Substitutions in a nanobody directed at an IrrE N-terminal-like domain-containing protein

The target was an IrrE N-terminal-like domain-containing protein, with the sequence: MSRRKNKGAKVIWRKLGKERAWGQATIGENLIEIDPRLGAKRQLEVLCHEQGHLTFPEKTEAEIDRLGKDLANLLWAQNYRRVLISPNSKPPRIS

The starting nanobody, numbered sequentially rather than by an antibody scheme, was: QVQLVESGGGLVQAGDSLRLSCAASGRTSSIKIMAWFRQAPGKEREFVAAITWSSHVLYYADSVRGRFTISKDNAKNTVNLRMNSLKSEDTAIYYCAAIRRNTTNPDKYLSAVDYWGQGTQVTVSS

Co-folded model of the target and the binder:
């Protein structure tokens, strides 16, 4: 299999008001676009949903919607949260 | 039955941009995918771009990736194709198409088309 590891889908965070959507996926470009105005849990759900479309392009919208909701609920319950990290920030030293 | 009407075609210079629009009317509730195809003289009709109607999943042919953008407005039953950085190779009749079944394989989109528009000519001069 390929040597070059896939770092995951490219995610662009931008307003999608003109698209009238909270997220969109472009097959073949491994691209997710997601509206940052959503609340944090909804952002996670949409991220999971759009990744579902990229991973399983032949699945129905209903199947992808269930996958996205189930993953988002699981990850949220386990306290996974999106953190915006400045490139110049140093994390505290913790042992 | 569904009627599809394209607009926005014309003559432009290489490097220019153009925006095509397709209005759908009639019994549109069963449409799952809207797509653009094109046919150059002496060539077979080929896939350009597609967007799912109830979600926002996009596909592009390799030859237009990065230059063309498909979009939709469900409230107006329209689909649009913005074409940037046009080349002489983009000269063709552009057709709007509607597909009633959900499929993600672009090689099968042509055979899956249920309704075609009349086409709009795009000519890109050097």
């Amino acid at each position: 299999m390929s040597r070059r590891k896939n770092k995951g889908a490219k995610v662009i965070w931008r307003k999608l008001g003109k698209e009238r959507a909270w997220g969109q996926a472009t097959i073949g470009e491994n691209l997710i676009e997601i509206d940052p105005r959503l609340g944090a849990k909804r952002q996670l759900e949409v991220l999971c949903h759009e990744q579902g479309h990229l991973t399983f392009p032949e699945k129905t919208e209903a199947e992808i919607d269930r996958l996205g909701k189930d993953l988002a609920n699981l990850l949220w319950a386990q306290n996974y949260r999106r953190v915006l990290i400045s490139p110049n920030s140093k994390p505290p030293r913790i042992s | 039955q569904v009627q599809l009407v394209e607009s926005g075609g014309g003559l432009v210079q290489a490097g220019d941009s153009l925006r095509l629009s397709c209005a759908a009317s009639g019994r549109t509730s069963s449409i799952k995918i809207m797509a653009w195809f094109r046919q150059a003289p002496g060539k077979e009709r080929e896939f350009v771009a597609a967007i799912t109607w109830s979600s926002h999943v996009l596909y592009y042919a390799d030859s237009v990736r990065g230059r063309f953008t498909i979009s939709k407005d469900n409230a107006k039953n329209t689909v649009n194709l913005r074409m940037n950085s046009l080349k002489s190779e983009d000269t063709a009749i552009y057709y709007c198409a509607a597909i009633r079944r959900n499929t993600t394989n672009p090689d099968k989109y042509l055979s899956a088309v249920d309704y075609w528009g009349q086409g709009t000519q795009v000519t890109v001069s050097s």

All structures and binding outcomes described here were predicted computationally rather than measured.

The first step introduced S54D in the binder's CDR2 and R100P and N102L in CDR3, replacing residues that had no steady contact with the target. Predicted binding improved, and this variant became the working design. L102 lay against target E58 and T60, D54 grazed target E61, and P100 made no contact. Binder T104 also reached target E58, while binder H56 lost its packing against target E19. The leucine may have helped by covering the nonpolar parts of the target's loop, although its effect was not isolated.

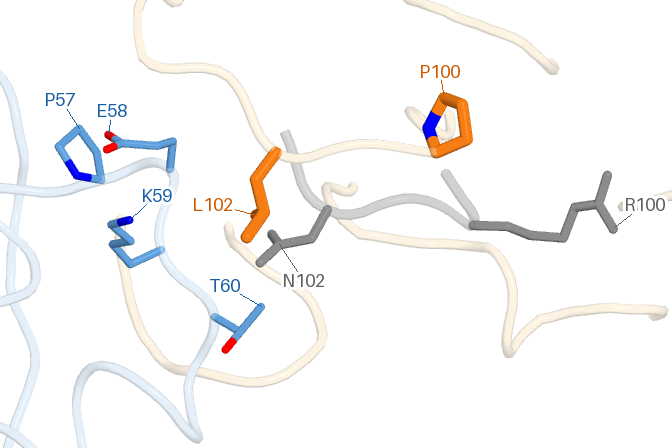
N102L and R100P beside target P57, E58, K59 and T60, with old side chains in gray, new ones in orange and target residues in blue. Dashes in these pictures mark polar contacts in a single prediction; the discussion ignores those that don't recur across predictions.

The second step combined D54K and L58R in CDR2. D54 had only grazed target E61, whereas L58 had rested on target Q24 and T26 and formed backbone hydrogen bonds with A25 and I27, pairing with a target strand. This binder was predicted to fall far short of the working design. No reliable pose emerged, but burying a long, charged arginine against the strand may have disturbed the pairing.

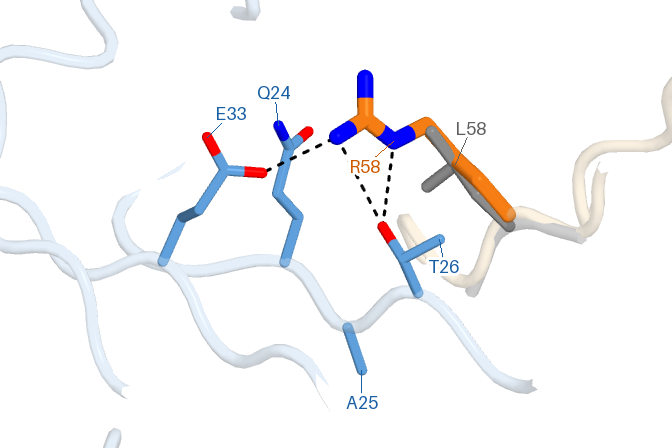
L58R beside target Q24, A25, T26 and E33.

The third step tested L102I alone, where the leucine had touched target E58 and T60. The binder was expected to bind about as before, and L102 was retained. Isoleucine still met E58, though not T60, suggesting that either aliphatic shape could serve here.

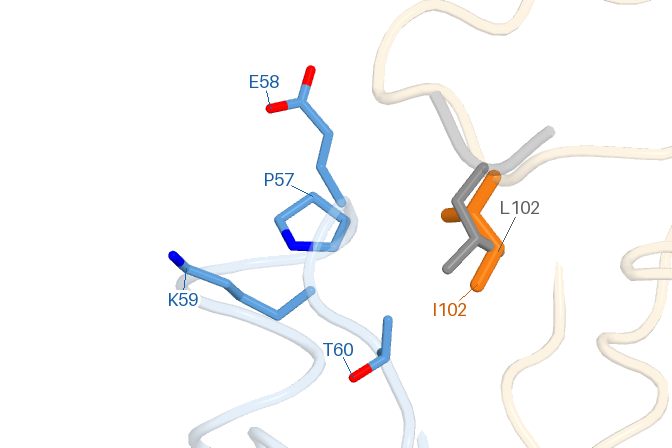
L102I beside target P57, E58, K59 and T60.

The fourth step made H56L, L58D and Y59D in CDR2 and T104V in CDR3. H56 had hydrogen-bonded to the backbone of target E19 and A25 and lain against A21 and Q24. L58 had paired with the target strand, Y59 had touched target I27 and G28, and T104 had met target P57 and E58. Predicted binding was sharply reduced, and the substitutions were discarded. The complex could not be modelled with confidence. Leucine lacks histidine's polar ring, and two aspartates replaced packing side chains near several target glutamates, so there was more than one plausible cause.

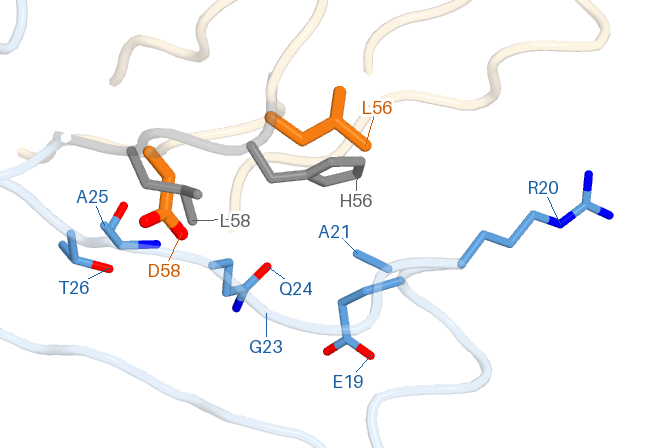
H56L and L58D laid onto the earlier pose, near target E19, A21, Q24, A25 and T26.

The fifth step introduced D54T, H56G, V57N and L58Y, all in CDR2. Alongside the contacts already described for D54, H56 and L58, V57 had nestled against target I27 and the helix residue H53. In the prediction, this variant greatly underperformed the working design and was dropped. It had no dependable pose. Glycine removed a side chain, asparagine made a nonpolar contact polar and tyrosine added bulk, any of which could have loosened the loop's hold on the strand.

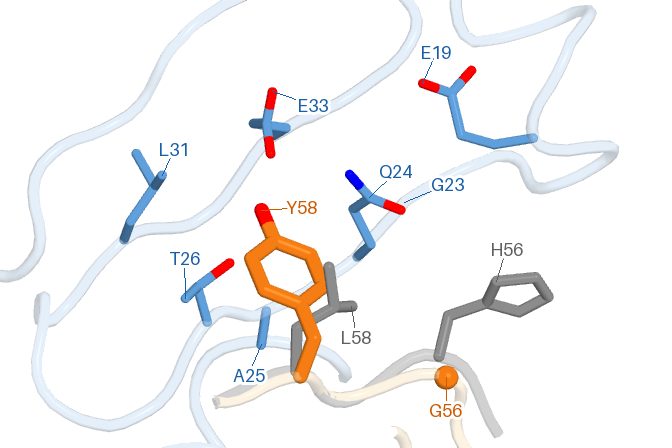
H56G and L58Y laid onto the earlier pose, near target E19, Q24, A25 and T26.

The sixth step combined V57F with P100R and L102D. V57 had sat against target I27 and H53, P100 had made no contact, and L102 had covered target E58 and T60. The binder was predicted to bind less readily and was not kept. Its placement was uncertain, but phenylalanine may have crowded the space between strand and helix, and aspartate may have been repelled by target E58.

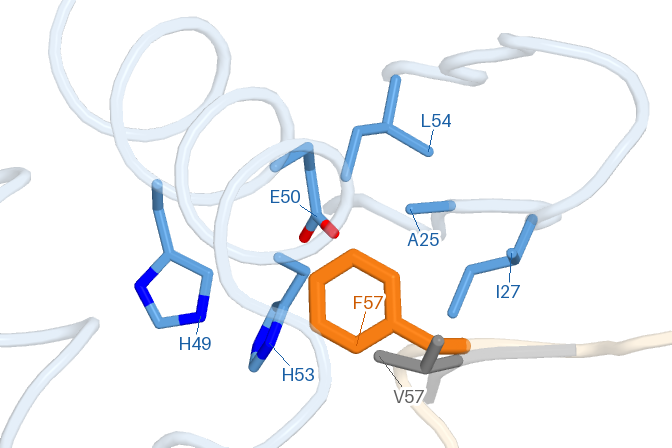
V57F laid onto the earlier pose, near target A25, I27, H49, E50, H53 and L54.

The seventh step made T52R in CDR2 and T103V in CDR3. T52 had lacked a steady contact, and T103 had only brushed target E58. Computed binding improved, and both substitutions entered the working design. R52 hydrogen-bonded to the backbone of target P57 and K59, while V103 made no lasting contact. Binder S55 lost its packing on target E61, as did L102 on target E58 and T60. Arginine's length and multiple hydrogen-bond donors suit exposed backbone carbonyls, making it the likelier contributor, though it was not tested alone.

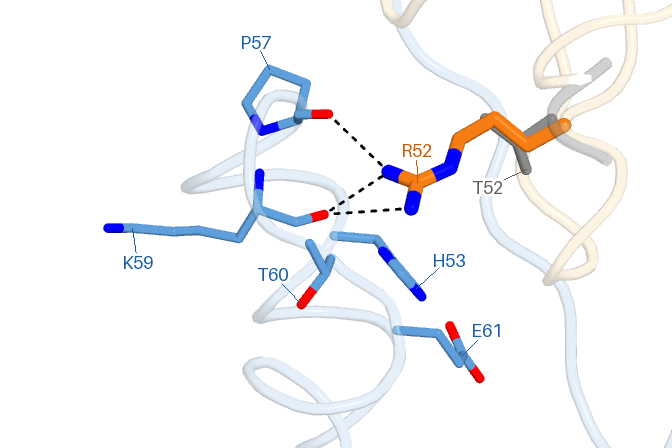
T52R beside target H53, P57, K59, T60 and E61.

The eighth step introduced R52E, L58F and Y59P in CDR2. R52 had held the backbone of target P57 and K59, L58 had paired with the strand, and Y59 had leaned on target I27. This binder was predicted to perform far below the working design, which stood unchanged. No credible pose was obtained. Glutamate cannot donate arginine's hydrogen bonds, and proline may have distorted the backbone just beside the strand pairing, where phenylalanine also added bulk.

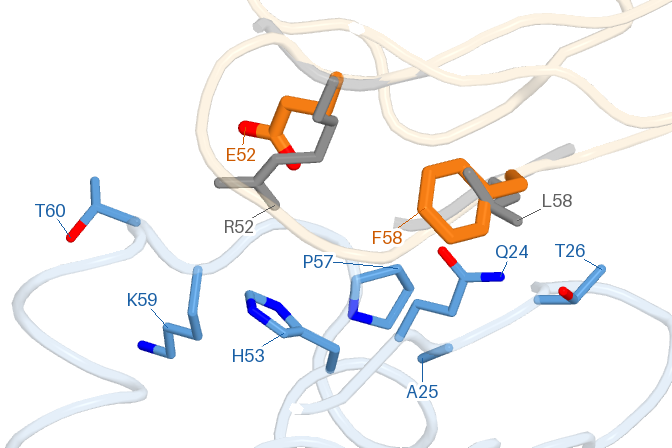
R52E and L58F laid onto the earlier pose, near target Q24, A25, T26, P57 and K59.

The ninth step made the single substitution Y109F, removing a hydroxyl from a CDR3 residue with no steady target contact. The binder was expected to bind more readily, and F109 was carried forward. The phenylalanine did not engage the target either, but binder L102 regained its contact with target E58. A subtle repositioning of CDR3 was one possible explanation.

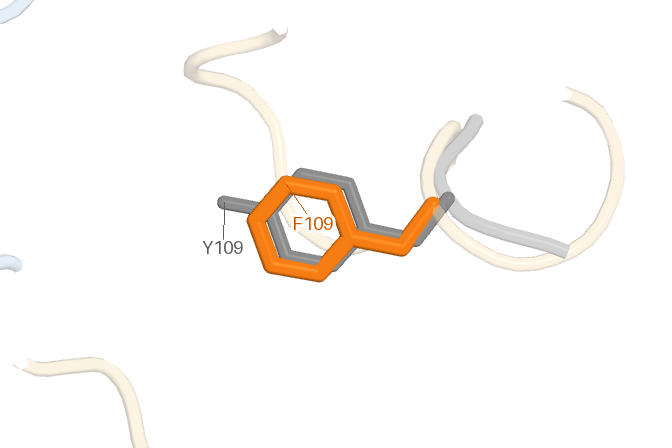
Y109F, with no target residue close enough to be drawn.

The tenth step combined K32A and I33L in CDR1, S55A in CDR2 and N105D in CDR3. Of the original residues, only S55 had met the target, lightly touching H53 and E61. Predicted binding improved, and all four substitutions joined the working design. A55 made the same faint contacts and the other three made none, so the contacts did not explain the gain.

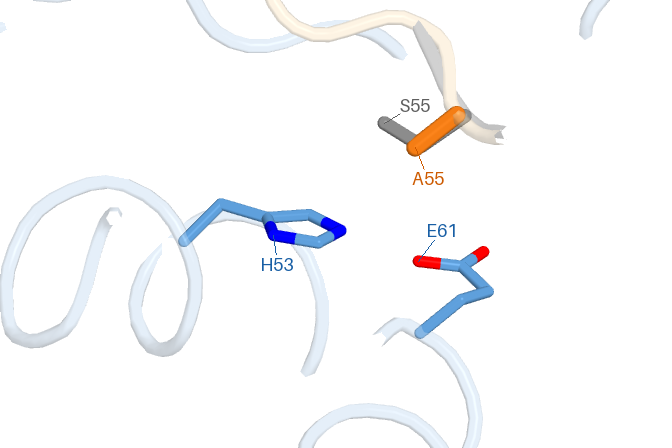
S55A beside target H53 and E61.

The eleventh step tested R52K with L102A. R52 had bonded to the backbone of target P57 and K59, and L102 had rested on target E58. In the model, this variant underperformed the working design and was set aside. K52 kept only the bond to P57, and A102 no longer reached the target. Positive charge alone thus seemed an incomplete replacement for arginine's branched tip, although losing the leucine could also have accounted for the decline.

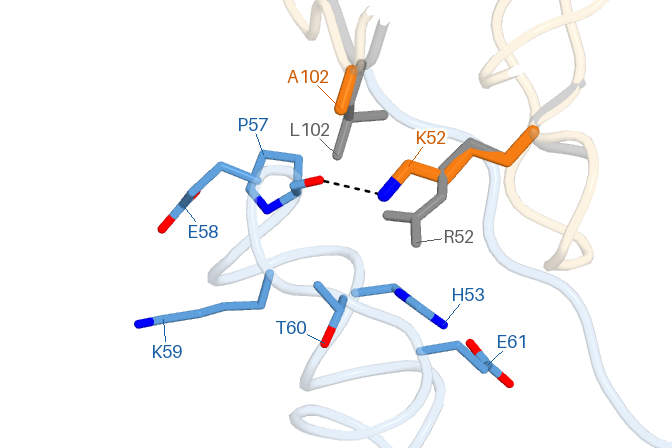
R52K and L102A beside target P57, E58, K59 and T60.

The twelfth step made H56R alone, replacing the histidine that had bonded to the backbone of target E19 and A25 and lain against A21 and Q24. The binder was predicted to bind less readily, so H56 remained. Arginine preserved these interactions and added packing against E19, but the binder's framework residue D73 lost its contact with target R20. The compact ring may have fitted better than a flexible cation near R20; an extra local contact was evidently not enough.

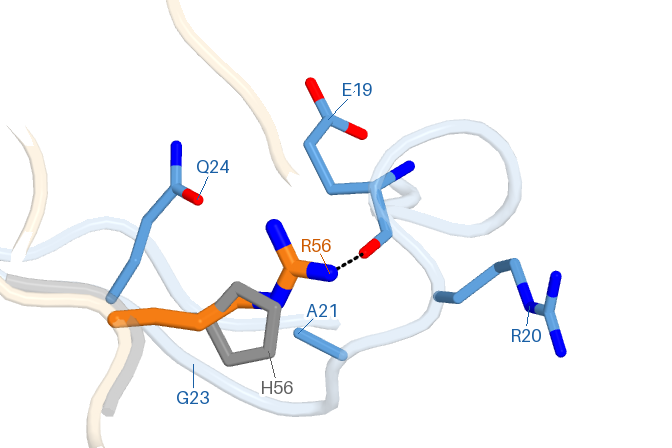
H56R beside target E19, R20, A21, G23 and Q24.

The thirteenth step introduced A55Q and T104R. A55 had skimmed target H53 and E61, and T104 had lain against target P57 and E58. Computed binding was greatly reduced, and neither substitution was kept. Q55 hydrogen-bonded to target H49 and E61, while R104 bonded to the backbone of target T55 and formed a salt bridge with E58. Binder H56 also gained packing on target E19. However, binder R52 lost its bond to target P57, and binder D73 its contact with target R20. The longer side chains may have made their new bonds by shifting the binder away from more valuable ones.

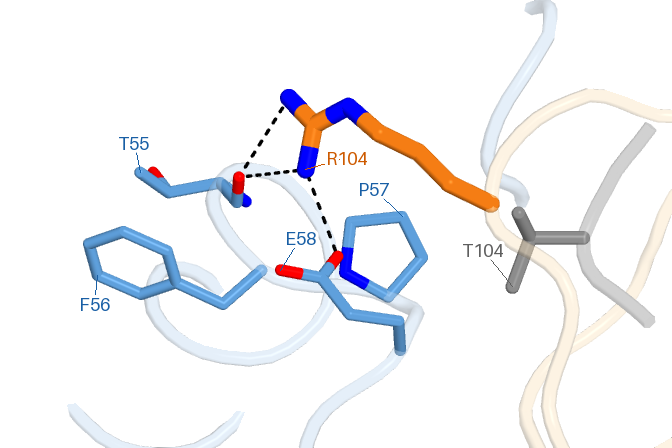
T104R beside target T55, F56, P57 and E58.

The fourteenth step combined D54Y, Y59H and L102F, at binder positions that had respectively grazed target E61, leaned on I27 and covered E58. This variant was predicted to fall well below the working design and was discarded. Without a trustworthy pose, the added aromatic bulk at 54 and 102 could not be distinguished as a cause from the smaller, more polar ring at 59.

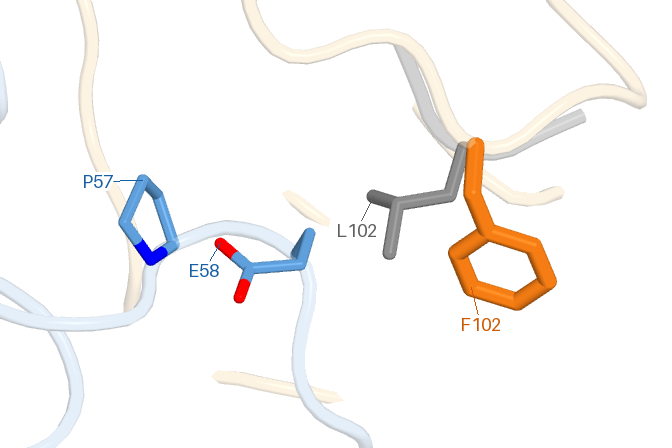
L102F laid onto the earlier pose, near target P57 and E58.

The fifteenth step made A55W and Y59G in CDR2, where A55 had lightly touched target H53 and E61 and Y59 had rested on target I27. The binder was expected to bind far less readily, and the working design was retained. The pose was unresolved. Tryptophan may have been too large beside the target helix, while glycine removed the ring that had covered I27.

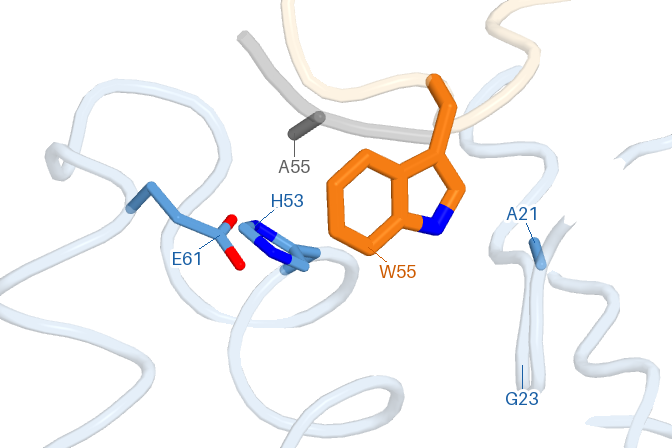
A55W beside target A21, G23, H53 and E61.

The sixteenth step introduced D54V, V57I, L58A and Y59L. D54 had brushed target E61, and the other three had together contacted target Q24 to I27 and H53. Predicted binding dropped steeply, and the variant was not adopted. No firm pose was found. Although positions 57 to 59 stayed nonpolar, their shapes changed, suggesting that hydrophobicity alone was insufficient, unless the loss of D54 was responsible.

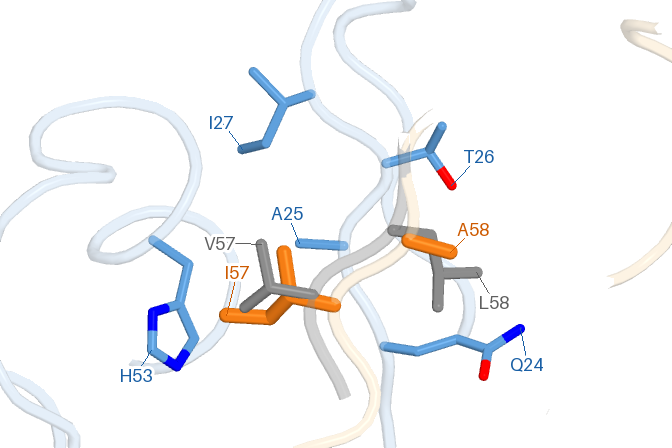
V57I and L58A laid onto the earlier pose, near target Q24, A25, T26, I27 and H53.

The seventeenth step paired D54N with Y59P, replacing the aspartate near target E61 and the tyrosine on target I27. This binder was predicted to underperform the working design by a wide margin and was dropped. It too lacked a reliable pose. Because asparagine closely resembles aspartate in shape, proline beside the paired strand seemed the likelier cause, though the two were not separated.

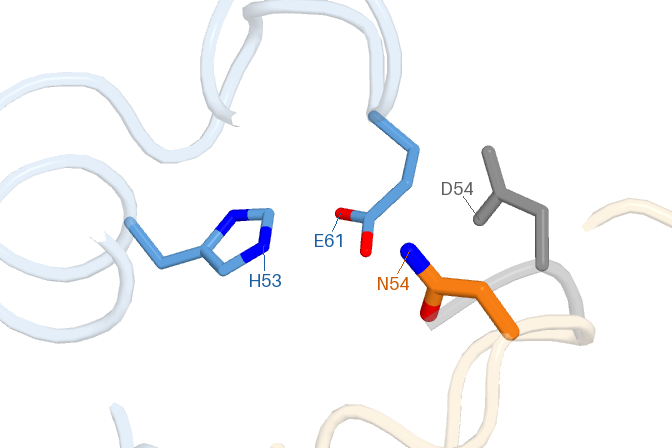
D54N laid onto the earlier pose, near target H53 and E61.

The best design overall came from the tenth step and carried K32A, I33L, T52R, S54D, S55A, R100P, N102L, T103V, N105D and Y109F. It had a confidently modelled interface and was predicted to bind far better than the starting nanobody. Its sequence was: QVQLVESGGGLVQAGDSLRLSCAASGRTSSIALMAWFRQAPGKEREFVAAIRWDAHVLYYADSVRGRFTISKDNAKNTVNLRMNSLKSEDTAIYYCAAIPRLVTDPDKFLSAVDYWGQGTQVTVSS

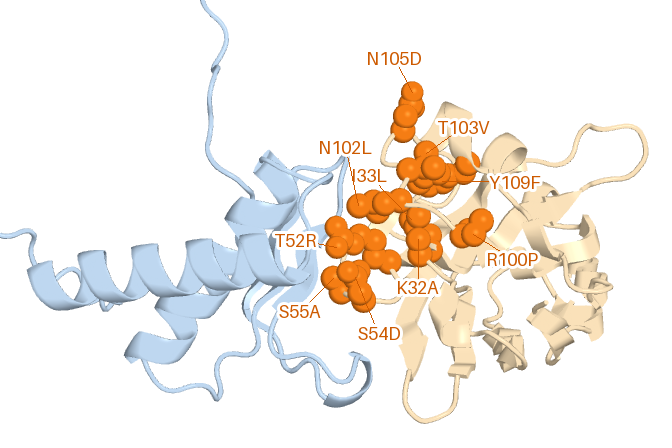
The final complex, with the target in pale blue, the binder in pale orange and side chains that differ from the start as orange spheres.

Taken together, the predictions favored a binder whose CDR2 paired with the target strand around Q24 to I27. They favored histidine at binder position 56, valine at 57, leucine at 58 and tyrosine at 59. Every variant altering this stretch was predicted to bind less well, although only H56 was changed in isolation. The binder's framework supported it, with Y60 on target T26 and salt bridges from R65 to target E29 and from D73 to target R20, despite the like charge of binder K76 near R20.

At the target's loop from P57 to T60, the predictions favored arginine at binder position 52 to bond with the backbone, leucine or isoleucine at 102, and the compact threonine at 104. Small residues at 54 and 55 and phenylalanine at 109 also belonged to the preferred design. The changes to avoid, judged mostly from combined substitutions, were charge, proline, glycine or altered bulk in the strand-pairing stretch, large side chains at 55, and long polar residues that added bonds while displacing existing ones.